# Nanobody edits at an acidic site on a SWIM-type domain protein

A surface crowded with carboxylates is costly to bury, because each one gives up water and needs a hydrogen bond or countercharge in return. This mostly helical site, on a SWIM-type domain-containing protein from Sulfolobaceae, posed that problem, with a few basic and hydrophobic side chains among the acids. All structures and outcomes here were computed, and none was tested experimentally.

Target sequence: MKRGWLFDFGKNIREEIDDGRASRGREYVRNGAVRKIEINPGKIAAQVSGTKLYDVNIYGNTLSEEDKRKVINIINKKGYLSSLLSYKFPTSIIDDLDEEGIELIPRNLSYECTCPDYQRPCKHIYAVYLTAYDIISNNPLLLFKFLGINKEELIYEKGQKIMQEISVKDFQRKYEFPSIKFVNAKPWNKFGNDKEVVKHMYMLIMKTAERKIDELK

Starting nanobody (VHH): QVQLQESGGGLVQPGGSLRLSCAASGFTDSLRVMGWFRQAPGKEREFVAASYLLSGRTNYADSVKGRFTISTDNAKNTVYLQMNSLNSGDTAVYYCAAAEILRGRPYNPNAYEYWGQGTQVTVSS

This is the structural model for those sequences.
């Protein structure tokens, strides 16, 4: 496990698993045995192909409404949203939230698996954990979803500000902005509305920026 | 779990310089903040400086700002305190502190989880 901004995520799972099960869990990941992984508020759910098909769930606490507002306010005040939309994690956000008493990177997660192994975490839980870790590492917005922050809450205020700035300069040049899909973004989950909102916001911003650059050549 | 070992204390003349070191050992991979506090005889333990290990952010007490510099070597899990332009008010036992999660402000000693044994710094004419 590479040390980085997400290192503490679910670290109890890494500390609790024995070396043998950890090795087998990594093999499951390499062989593509983790399937249908979904990251939702407070829950990561997946299926793992072993002797049979096993259901794995990993649970964490979602933020209170008060803490969600503090997180959203800091993201907006410090300008972190653009980095997060570019799939880059601004590590100072962790320090900002620690000072507010908010654990952004949850260290202790609970888990369950339908497999018959007596030991927990089993290799299936570990395989799902590693897969979720990798997915979140590559798309930090999924961490906020896991903590219970709706995409609309996170993006609405910043998106309105960006749209306002763009419409004053770029959209008022009688340019009809096409319906844009977020073509190469990793899907957050199967919830089309949230995914489509983020895709539309991101693609609109990127398309407008590219067009402005072309016009300035 | 995490042990902190200070070094570099000693006797120094006013206007002199001294460099303190604090090495962290044990399960250090999750440390987020390391810092320095000091306590003069008969006084409360007071904040000196802190460094956030992920972001590189630093904080200083007003009384040492501009004279002291905190720095880190993350590969060695070590924090340093370079102390310049020392005066008699800097005489104290200096304690290293660390936290995996800083619960509150960096100047609050109750926010820190781990403490060293302290090293004496004496500034005398």
């Amino acid at each position: 496990m590479k040390r980085g901004w997400l290192f503490d995520f679910g670290k109890n799972i890494r500390e609790e698993i024995d070396d043998g099960r950890a090795s087998r869990g990594r093999e499951y990941v390499r062989n593509g045995a983790v399937r249908k992984i979904e990251i939702n508020p407070g829950k990561i759910a997946a299926q793992v192909s072993g002797t049979k098909l096993y259901d794995v769930n990993i649970y964490g606490n979602t933020l209170s409404e008060e803490d969600k507002r503090k997180v959203i306010n800091i993201i907006n005040k410090k300008g972190y949203l653009s980095s997060l939309l570019s799939y880059k994690f601004p590590t100072s956000i962790i320090d900002d939230l620690d000072e507010e008493g908010i654990e952004l990177i949850p260290r202790n997660l609970s888990y369950e698996c339908t497999c018959p192994d007596y030991q927990r975490p089993c290799k299936h839980i570990y395989a799902v954990y590693l897969t979720a870790y990798d997915i979140i590492s590559n798309n930090p917005l999924l961490l906020f979803k896991f903590l219970g922050i709706n995409k609309e809450e996170l993006i609405y205020e910043k998106g309105q500000k960006i749209m306002q700035e763009i419409s004053v300069k770029d959209f008022q040049r009688k340019y009809e902005f096409p319906s844009i899909k977020f073509v190469n973004a990793k899907p957050w989950n199967k919830f089309g509305n949230d995914k489509e909102v983020v895709k539309h916001m991101y693609m609109l911003i990127m398309k407008t920026a590219e067009r402005k650059i072309d016009e300035l050549k | 779990q995490v042990q902190l070992q200070e070094s570099g204390g000693g006797l120094v003349q006013p206007g002199g310089s001294l460099r303190l070191s604090c090495a962290a050992s044990g399960f250090t991979d999750s440390l987020r903040v390391m810092g320095w506090f000091r306590q003069a005889p008969g006084k409360e333990r007071e904040f000196v400086a802190a460094s956030y290990l992920l972001s590189g952010r630093t904080n200083y007490a007003d009384s040492v700002k501009g004279r002291f510099t905190i720095s880190t070597d993350n590969a060695k899990n070590t924090v340093y305190l370079q102390m310049n332009s020392l005066n008699s008010g800097d005489t104290a036992v200096y304690y290293c502190a660390a936290a995996e999660i800083l619960r509150g402000r960096p100047y609050n000693p109750n926010a820190y989880e781990y403490w060293g044994q302290g090293t004496q710094v004496t500034v005398s004419s």

Numbering runs sequentially along each chain rather than following an antibody scheme. Every edit was in the binder, and each variant was compared with the baseline, the best design up to that point.

## CDR2 and the neighbouring loops

The first variant changed three CDR2 residues: Y to F at position 52, L to V at 54 and S to T at 55. Y52 had packed on target D95 and hydrogen-bonded to E99, L54 had grazed target T91 and I94, and S55 had rested on target S92 and hydrogen-bonded to D95. The combination was predicted to be deleterious. No reliable pose emerged, and losing the tyrosine hydroxyl may have contributed.

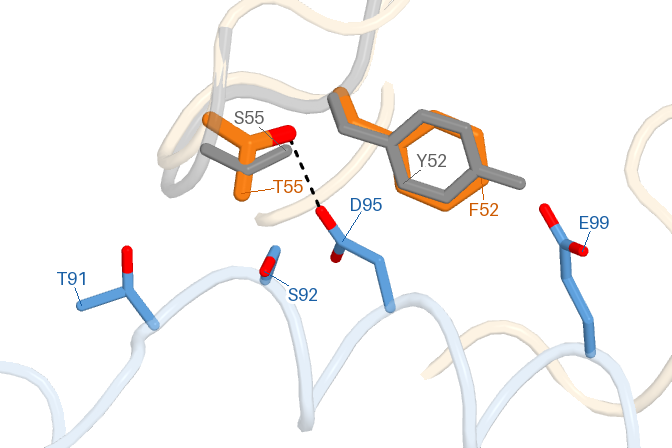
S to T at 55 and Y to F at 52 near target T91, S92, D95 and E99, with old side chains gray, new ones orange and target residues blue. Each close-up shows one of several predicted models, with close polar atoms joined by dashes; only those that persist from model to model count as bonds in the text.

The next variant combined Y to K at position 52, I to G at 101 and N to S at 110. In CDR3, I101 had packed on target E103 and R107, while N110 had no lasting contact. It came out behind in the prediction. Its placement was uncertain, so nothing showed whether the lysine reached the tyrosine's acidic partners.

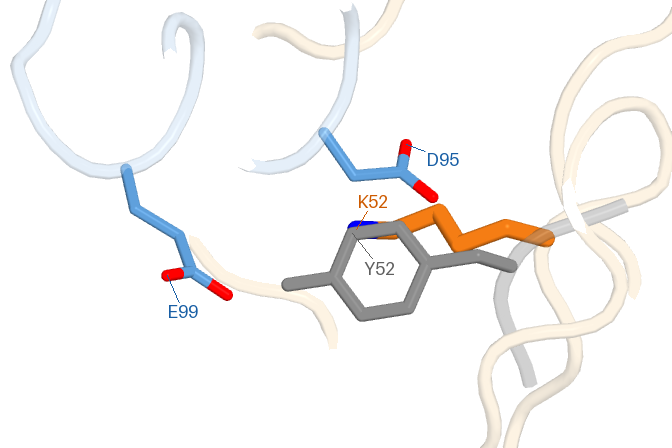
Y to K at 52 beside target D95 and E99.

S to N at position 30 came with L to Y at 102 and G to S at 104. S30, in CDR1, had hydrogen-bonded to target D8 and K11, and the two CDR3 residues had brushed target D98 and E99. This was a poorer predicted binder, with no dependable pose. The larger side chains may have crowded the interface.

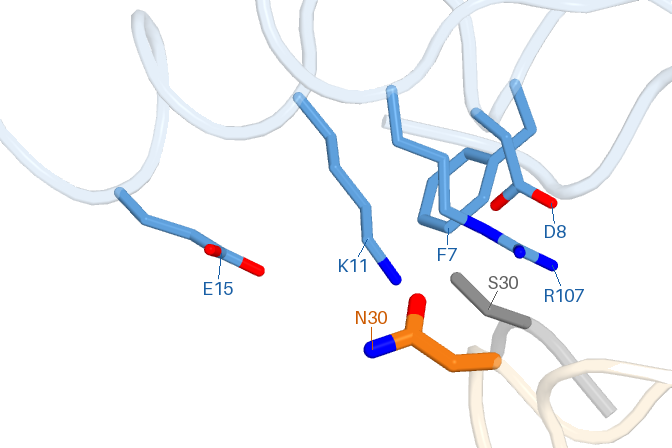
S to N at 30 among target F7, D8, K11, E15 and R107.

Another variant made the edits R to G at position 32, S to D at 55 and G to K at 104. R32, in CDR1, had formed salt bridges with target D8 and D98 and packed on I94, while S55 and G104 had faced the same acidic patch. The set was predicted to be harmful, and the pose was unresolved. Removing a bridging cation and placing an acid beside target D95 were both plausible causes.

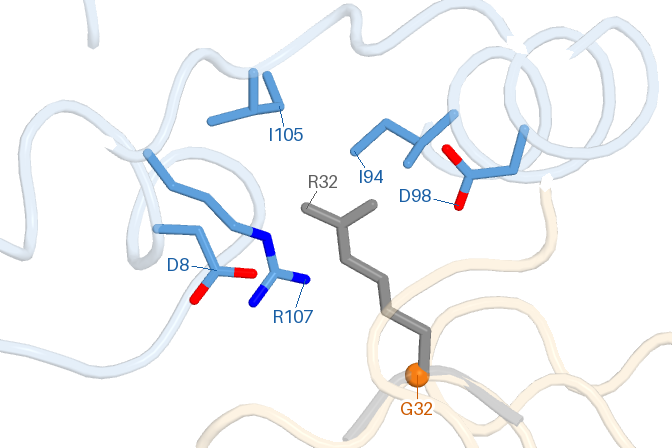
R to G at 32, laid onto the earlier design's pose, with target D8, I94, D98, I105 and R107.

## CDR3 and the CDR1 edge

I to G at position 101 was then paired with P to A at 106. I101 had lain against target E103 and R107, and P106 had only skimmed target E99. The pair was predicted to be beneficial and became the baseline. G101 lightly touched target D98 and R107, A106 still skimmed E99, and binder E100 lost its salt bridge to target R107. These contacts did not explain the gain, though a more flexible CDR3 might have settled more easily.

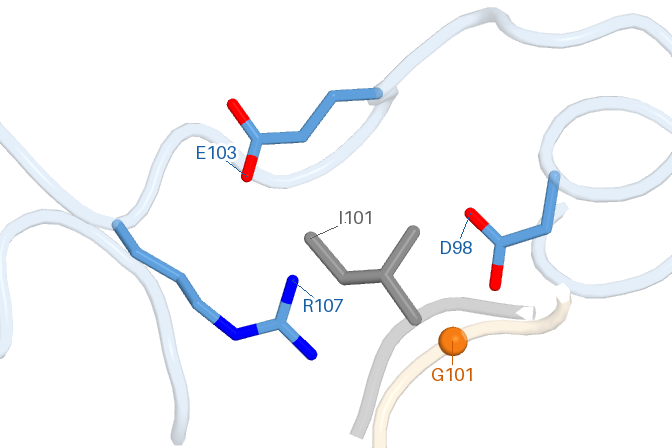
I to G at 101 near target D98, E103 and R107.

On this baseline, S to R at position 30 was combined with L to G at 102. S30 had bonded to target D8 and K11, and L102 had packed on target E99. The variant came out far behind in the prediction. It had no reliable pose, perhaps because those contacts were given up without adequate replacement.

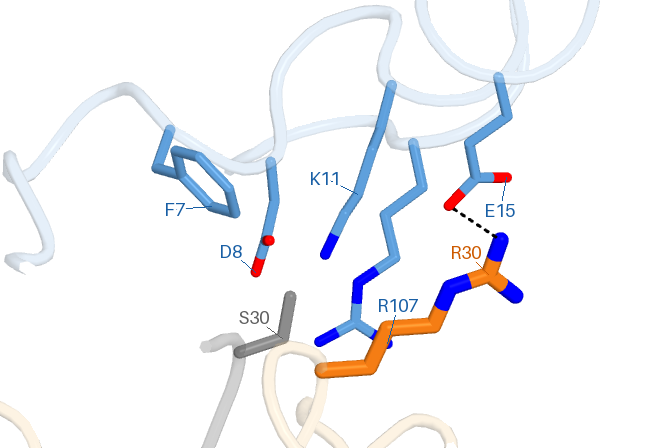
S to R at 30 with target F7, D8, K11, E15 and R107.

D to W at position 29 accompanied G to R at 104. D29, in CDR1, had packed on target F7 and made a backbone hydrogen bond to R3, whereas G104 had lain near target D98 and E99. The edits were predicted to be strongly deleterious. No placement was convincing, and either bulky residue could have lacked room.

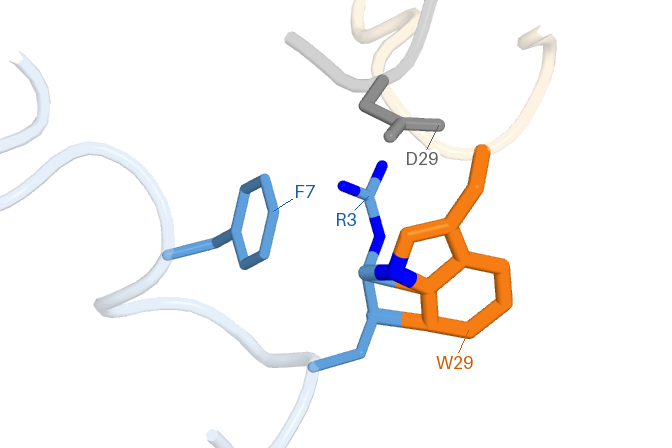
D to W at 29 beside target R3 and F7.

Next came T to E at position 28 and G to E at 104, whose old residues had just reached target R3 and target D98 and E99, respectively. The result was a much poorer predicted binder without a settled pose. A glutamate at 104 might have been repelled, but serine, lysine and arginine there had also appeared in losing variants, suggesting a problem of space or backbone shape.

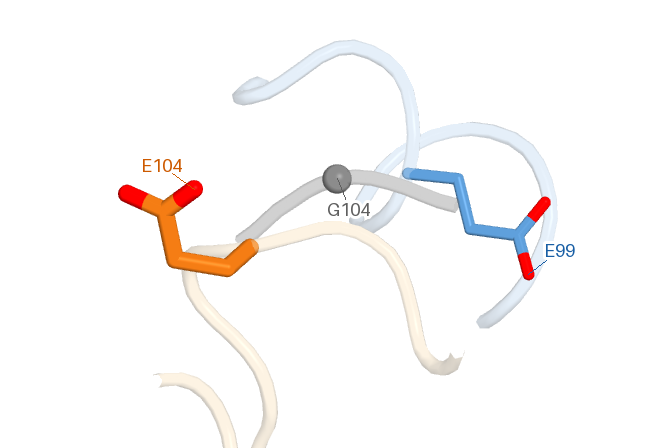
G to E at 104 next to target E99.

S to P at position 30, L to E at 54 and L to F at 102 were tested together. S30 had bonded to target D8 and K11, L54 had packed on target T91, and L102 on target E99. The prediction put this variant far behind, with no trustworthy pose. Proline could have distorted CDR1, and the glutamate added acid near an acidic surface.

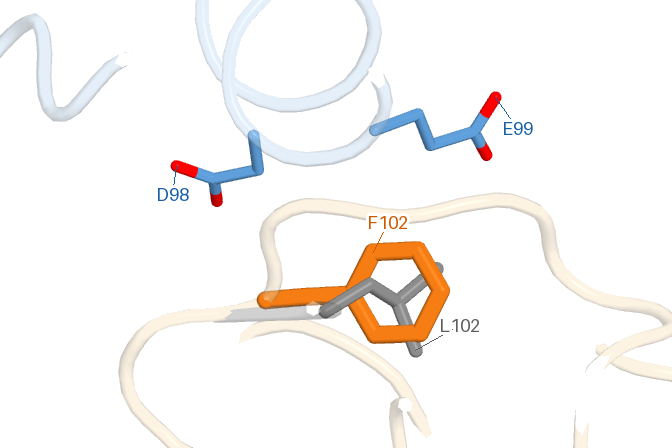
L to F at 102, laid onto the earlier design's pose, near target D98 and E99.

L to I at position 31 was grouped with E to D at 100 and A to Y at 106. The L31 backbone had bonded to target R3, and A106 had grazed target E99. Binder E100 had made a salt bridge with target K11 and a backbone hydrogen bond to R107. The group was predicted to be very harmful, and no dependable pose remained to show why.

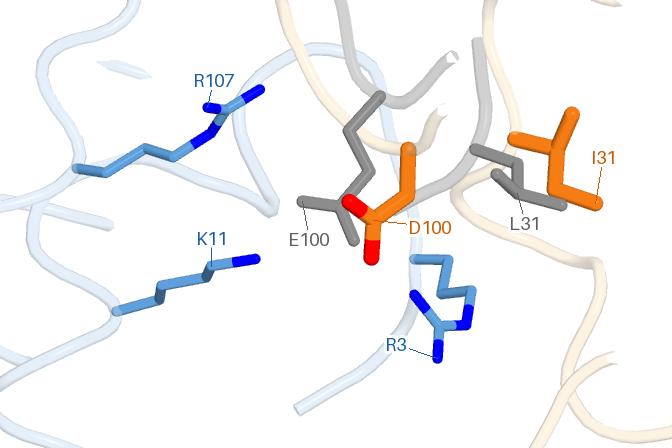
E to D at 100 and L to I at 31 with target R3, K11 and R107.

## The target's acidic helix

One variant carried Y to R at position 52, E to S at 100 and A to Y at 106. Y52 had contacted target D95 and E99, binder E100 had held target K11 and R107, and A106 had lain by target E99. It was a poorer predicted binder. R52 formed salt bridges with target D95 and E99, and Y106 made only slight contact. S100 kept the backbone bond to target R107 but lost the K11 bridge, and binder R32 no longer packed on target I94. These losses may have outweighed the new ion pairs.

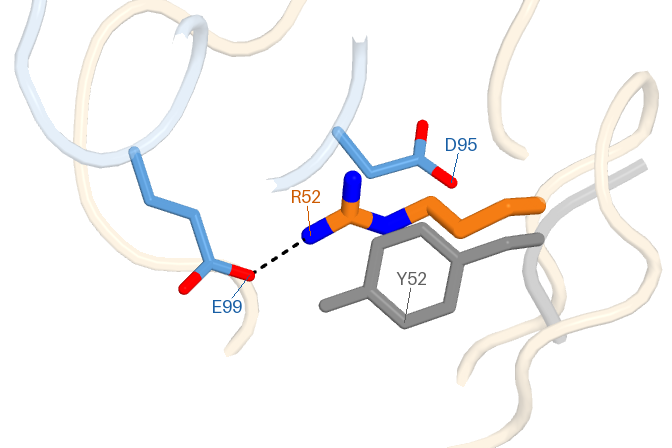
Y to R at 52 facing target D95 and E99.

V to P at position 33, L to I at 54 and G to A at 104 followed. V33 had grazed target D95, L54 had packed on target T91, and G104 had brushed target D98 and E99. The variant fell far behind in the prediction and had no clear pose. Proline and alanine may each have restricted the backbone unfavorably.

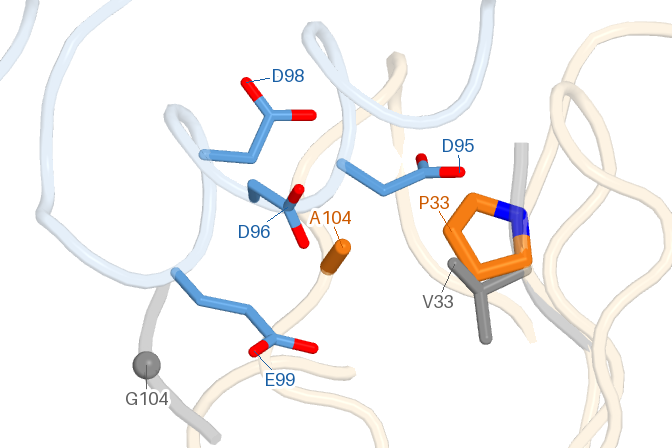
G to A at 104 and V to P at 33, laid onto the earlier design's pose, with target D95, D96, D98 and E99.

T to P at position 28 was joined by Y to F at 52 and R to H at 105. T28 had been close to target R3, Y52 had bonded to target E99, and R105, in CDR3, had formed salt bridges with target E99 and E100. A strongly deleterious effect was predicted, with the pose undetermined. Phenylalanine and a mostly uncharged histidine probably left target E99 short of partners.

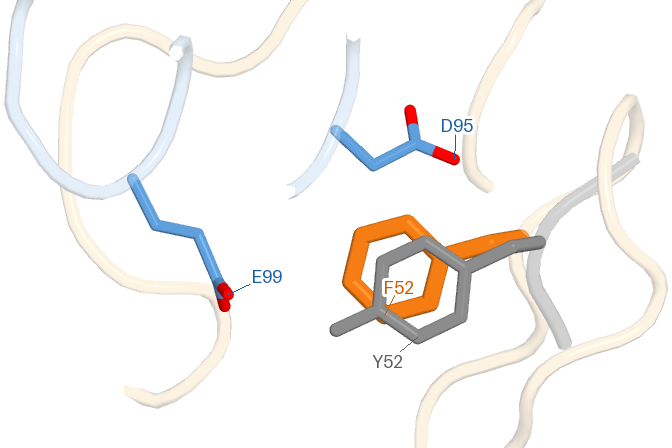
Y to F at 52 near target D95 and E99.

S to A at position 55, G to A at 101 and L to V at 102 made up the next variant. S55 had packed on target T91 and S92, G101 had skimmed target D98 and R107, and L102 had rested on target E99. Together these edits gave a much poorer predicted binder. No reliable pose was available to explain the drop.

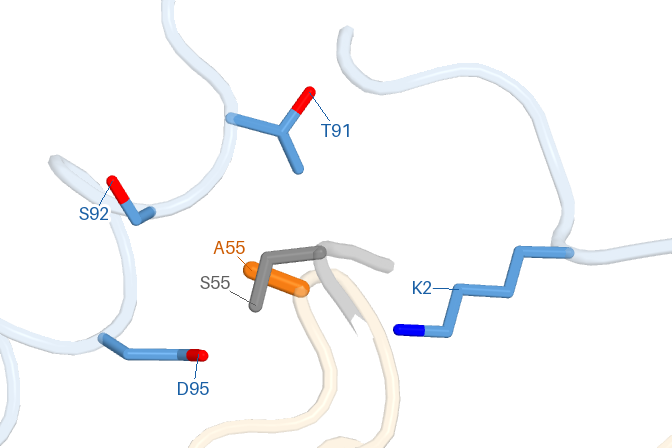
S to A at 55 with target K2, T91, S92 and D95.

T to Y at position 28, Y to N at 52 and G to H at 104 replaced residues that had lain by target R3, by D95 and E99, and by D98 and E99, respectively. The variant was predicted to be highly harmful, and its placement was uncertain. Asparagine may have been too short to reach the acids, and position 104 had again gained a side chain.

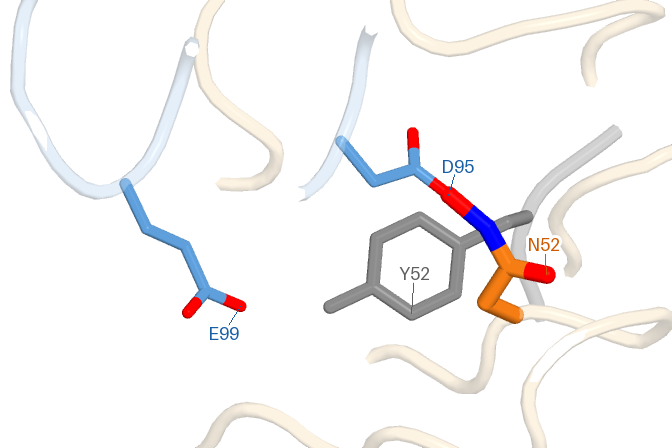
Y to N at 52 beside target D95 and E99.

## Loops around target D98 and R107

S to R at position 30, Y to K at 52 and L to G at 102 were then combined. S30 had bonded to target D8 and K11, Y52 had contacted target D95 and E99, and L102 had packed on E99. This variant came out ahead in the prediction and became the baseline.

R30 formed a salt bridge with target E15 and packed on R107 despite their like charges. K52 packed on target D95 and E99 and paired with the E99 carboxylate. The backbones of G102 and G104 hydrogen-bonded to target D98. Binder D29 gained a bridge to target K11 and binder L54 packed on target I94, while CDR1 lost its backbone bonds to target R3.

The edits at 30 and 102 had fared badly on the same baseline without K52, so the lysine made the difference here. Yet it had also appeared in an earlier losing variant. Its charge probably helped only once the other loops could shift to suit it.

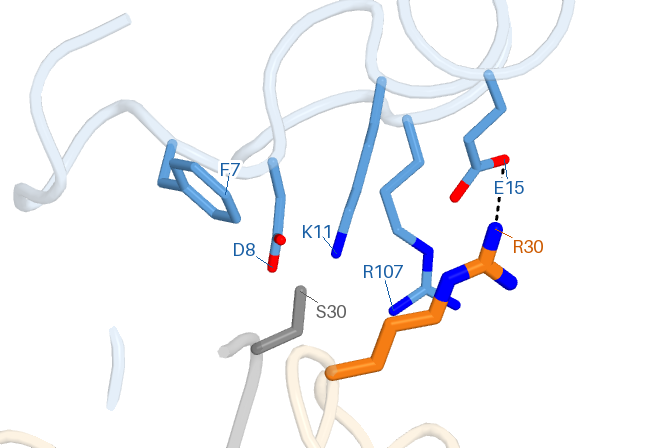
S to R at 30 among target F7, D8, K11, E15 and R107.

L to I at position 53, E to R at 100 and N to S at 110 were applied next. Of the old residues, only binder E100 had a steady contact, a salt bridge with target R107. The set was predicted to be helpful and was carried forward. None of the new residues engaged the target consistently, although an unfavorable approach of binder R57 to target K78 disappeared. A more positive overall charge may have suited the acidic site, but no edit was isolated.

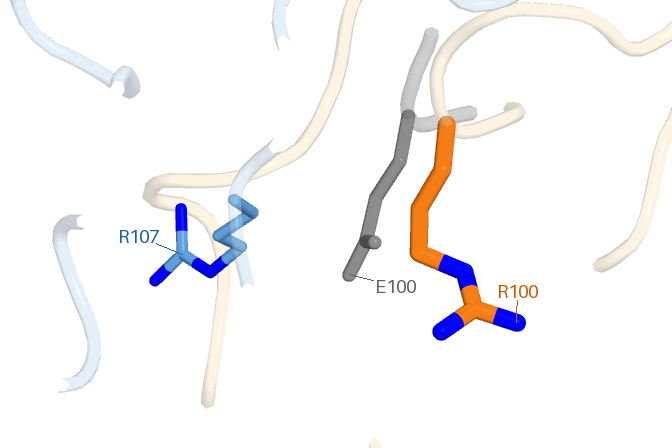
E to R at 100 near target R107.

## What the target wants from a binder

That last variant was the best overall, a far better predicted binder than the starting design, and its interface was modelled with confidence.

Final sequence: QVQLQESGGGLVQPGGSLRLSCAASGFTDRLRVMGWFRQAPGKEREFVAASKILSGRTNYADSVKGRFTISTDNAKNTVYLQMNSLNSGDTAVYYCAAARGGRGRAYNPSAYEYWGQGTQVTVSS

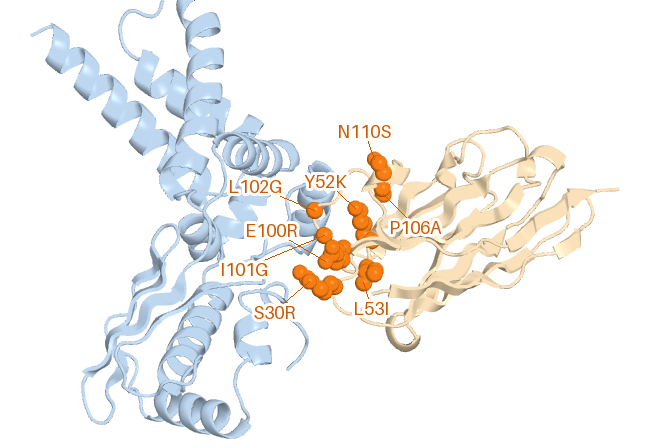
The whole final complex, with the target pale blue, the binder pale orange and side chains that differ from the start as orange spheres.

The predictions favored long, positively charged side chains facing the target's acids. Binder R32 paired with target D8 and D98, K52 with E99, R57 with D96, and R105 with target E100. Binder D29 supplied the opposite charge for target K11 and R107, and binder R30 packed on R107. In CDR2, the hydrophobic L54 covered target I94, and the small, polar S55 hydrogen-bonded to target D95.

In CDR3, the predictions favored glycine at 101, 102 and 104 and alanine at 106, with the backbone at 102, 104 and 106 bonding to target D98 and E99. Positive charge alone was not enough, since K52 and the edits at 30 and 102 were beneficial only in combination.

The predictions argued against any side chain tried at 104, acids at 54 or 55, prolines in CDR1, and removal of the cations at 32 or 105. Each of those edits was made alongside others, so these warnings remained inferences.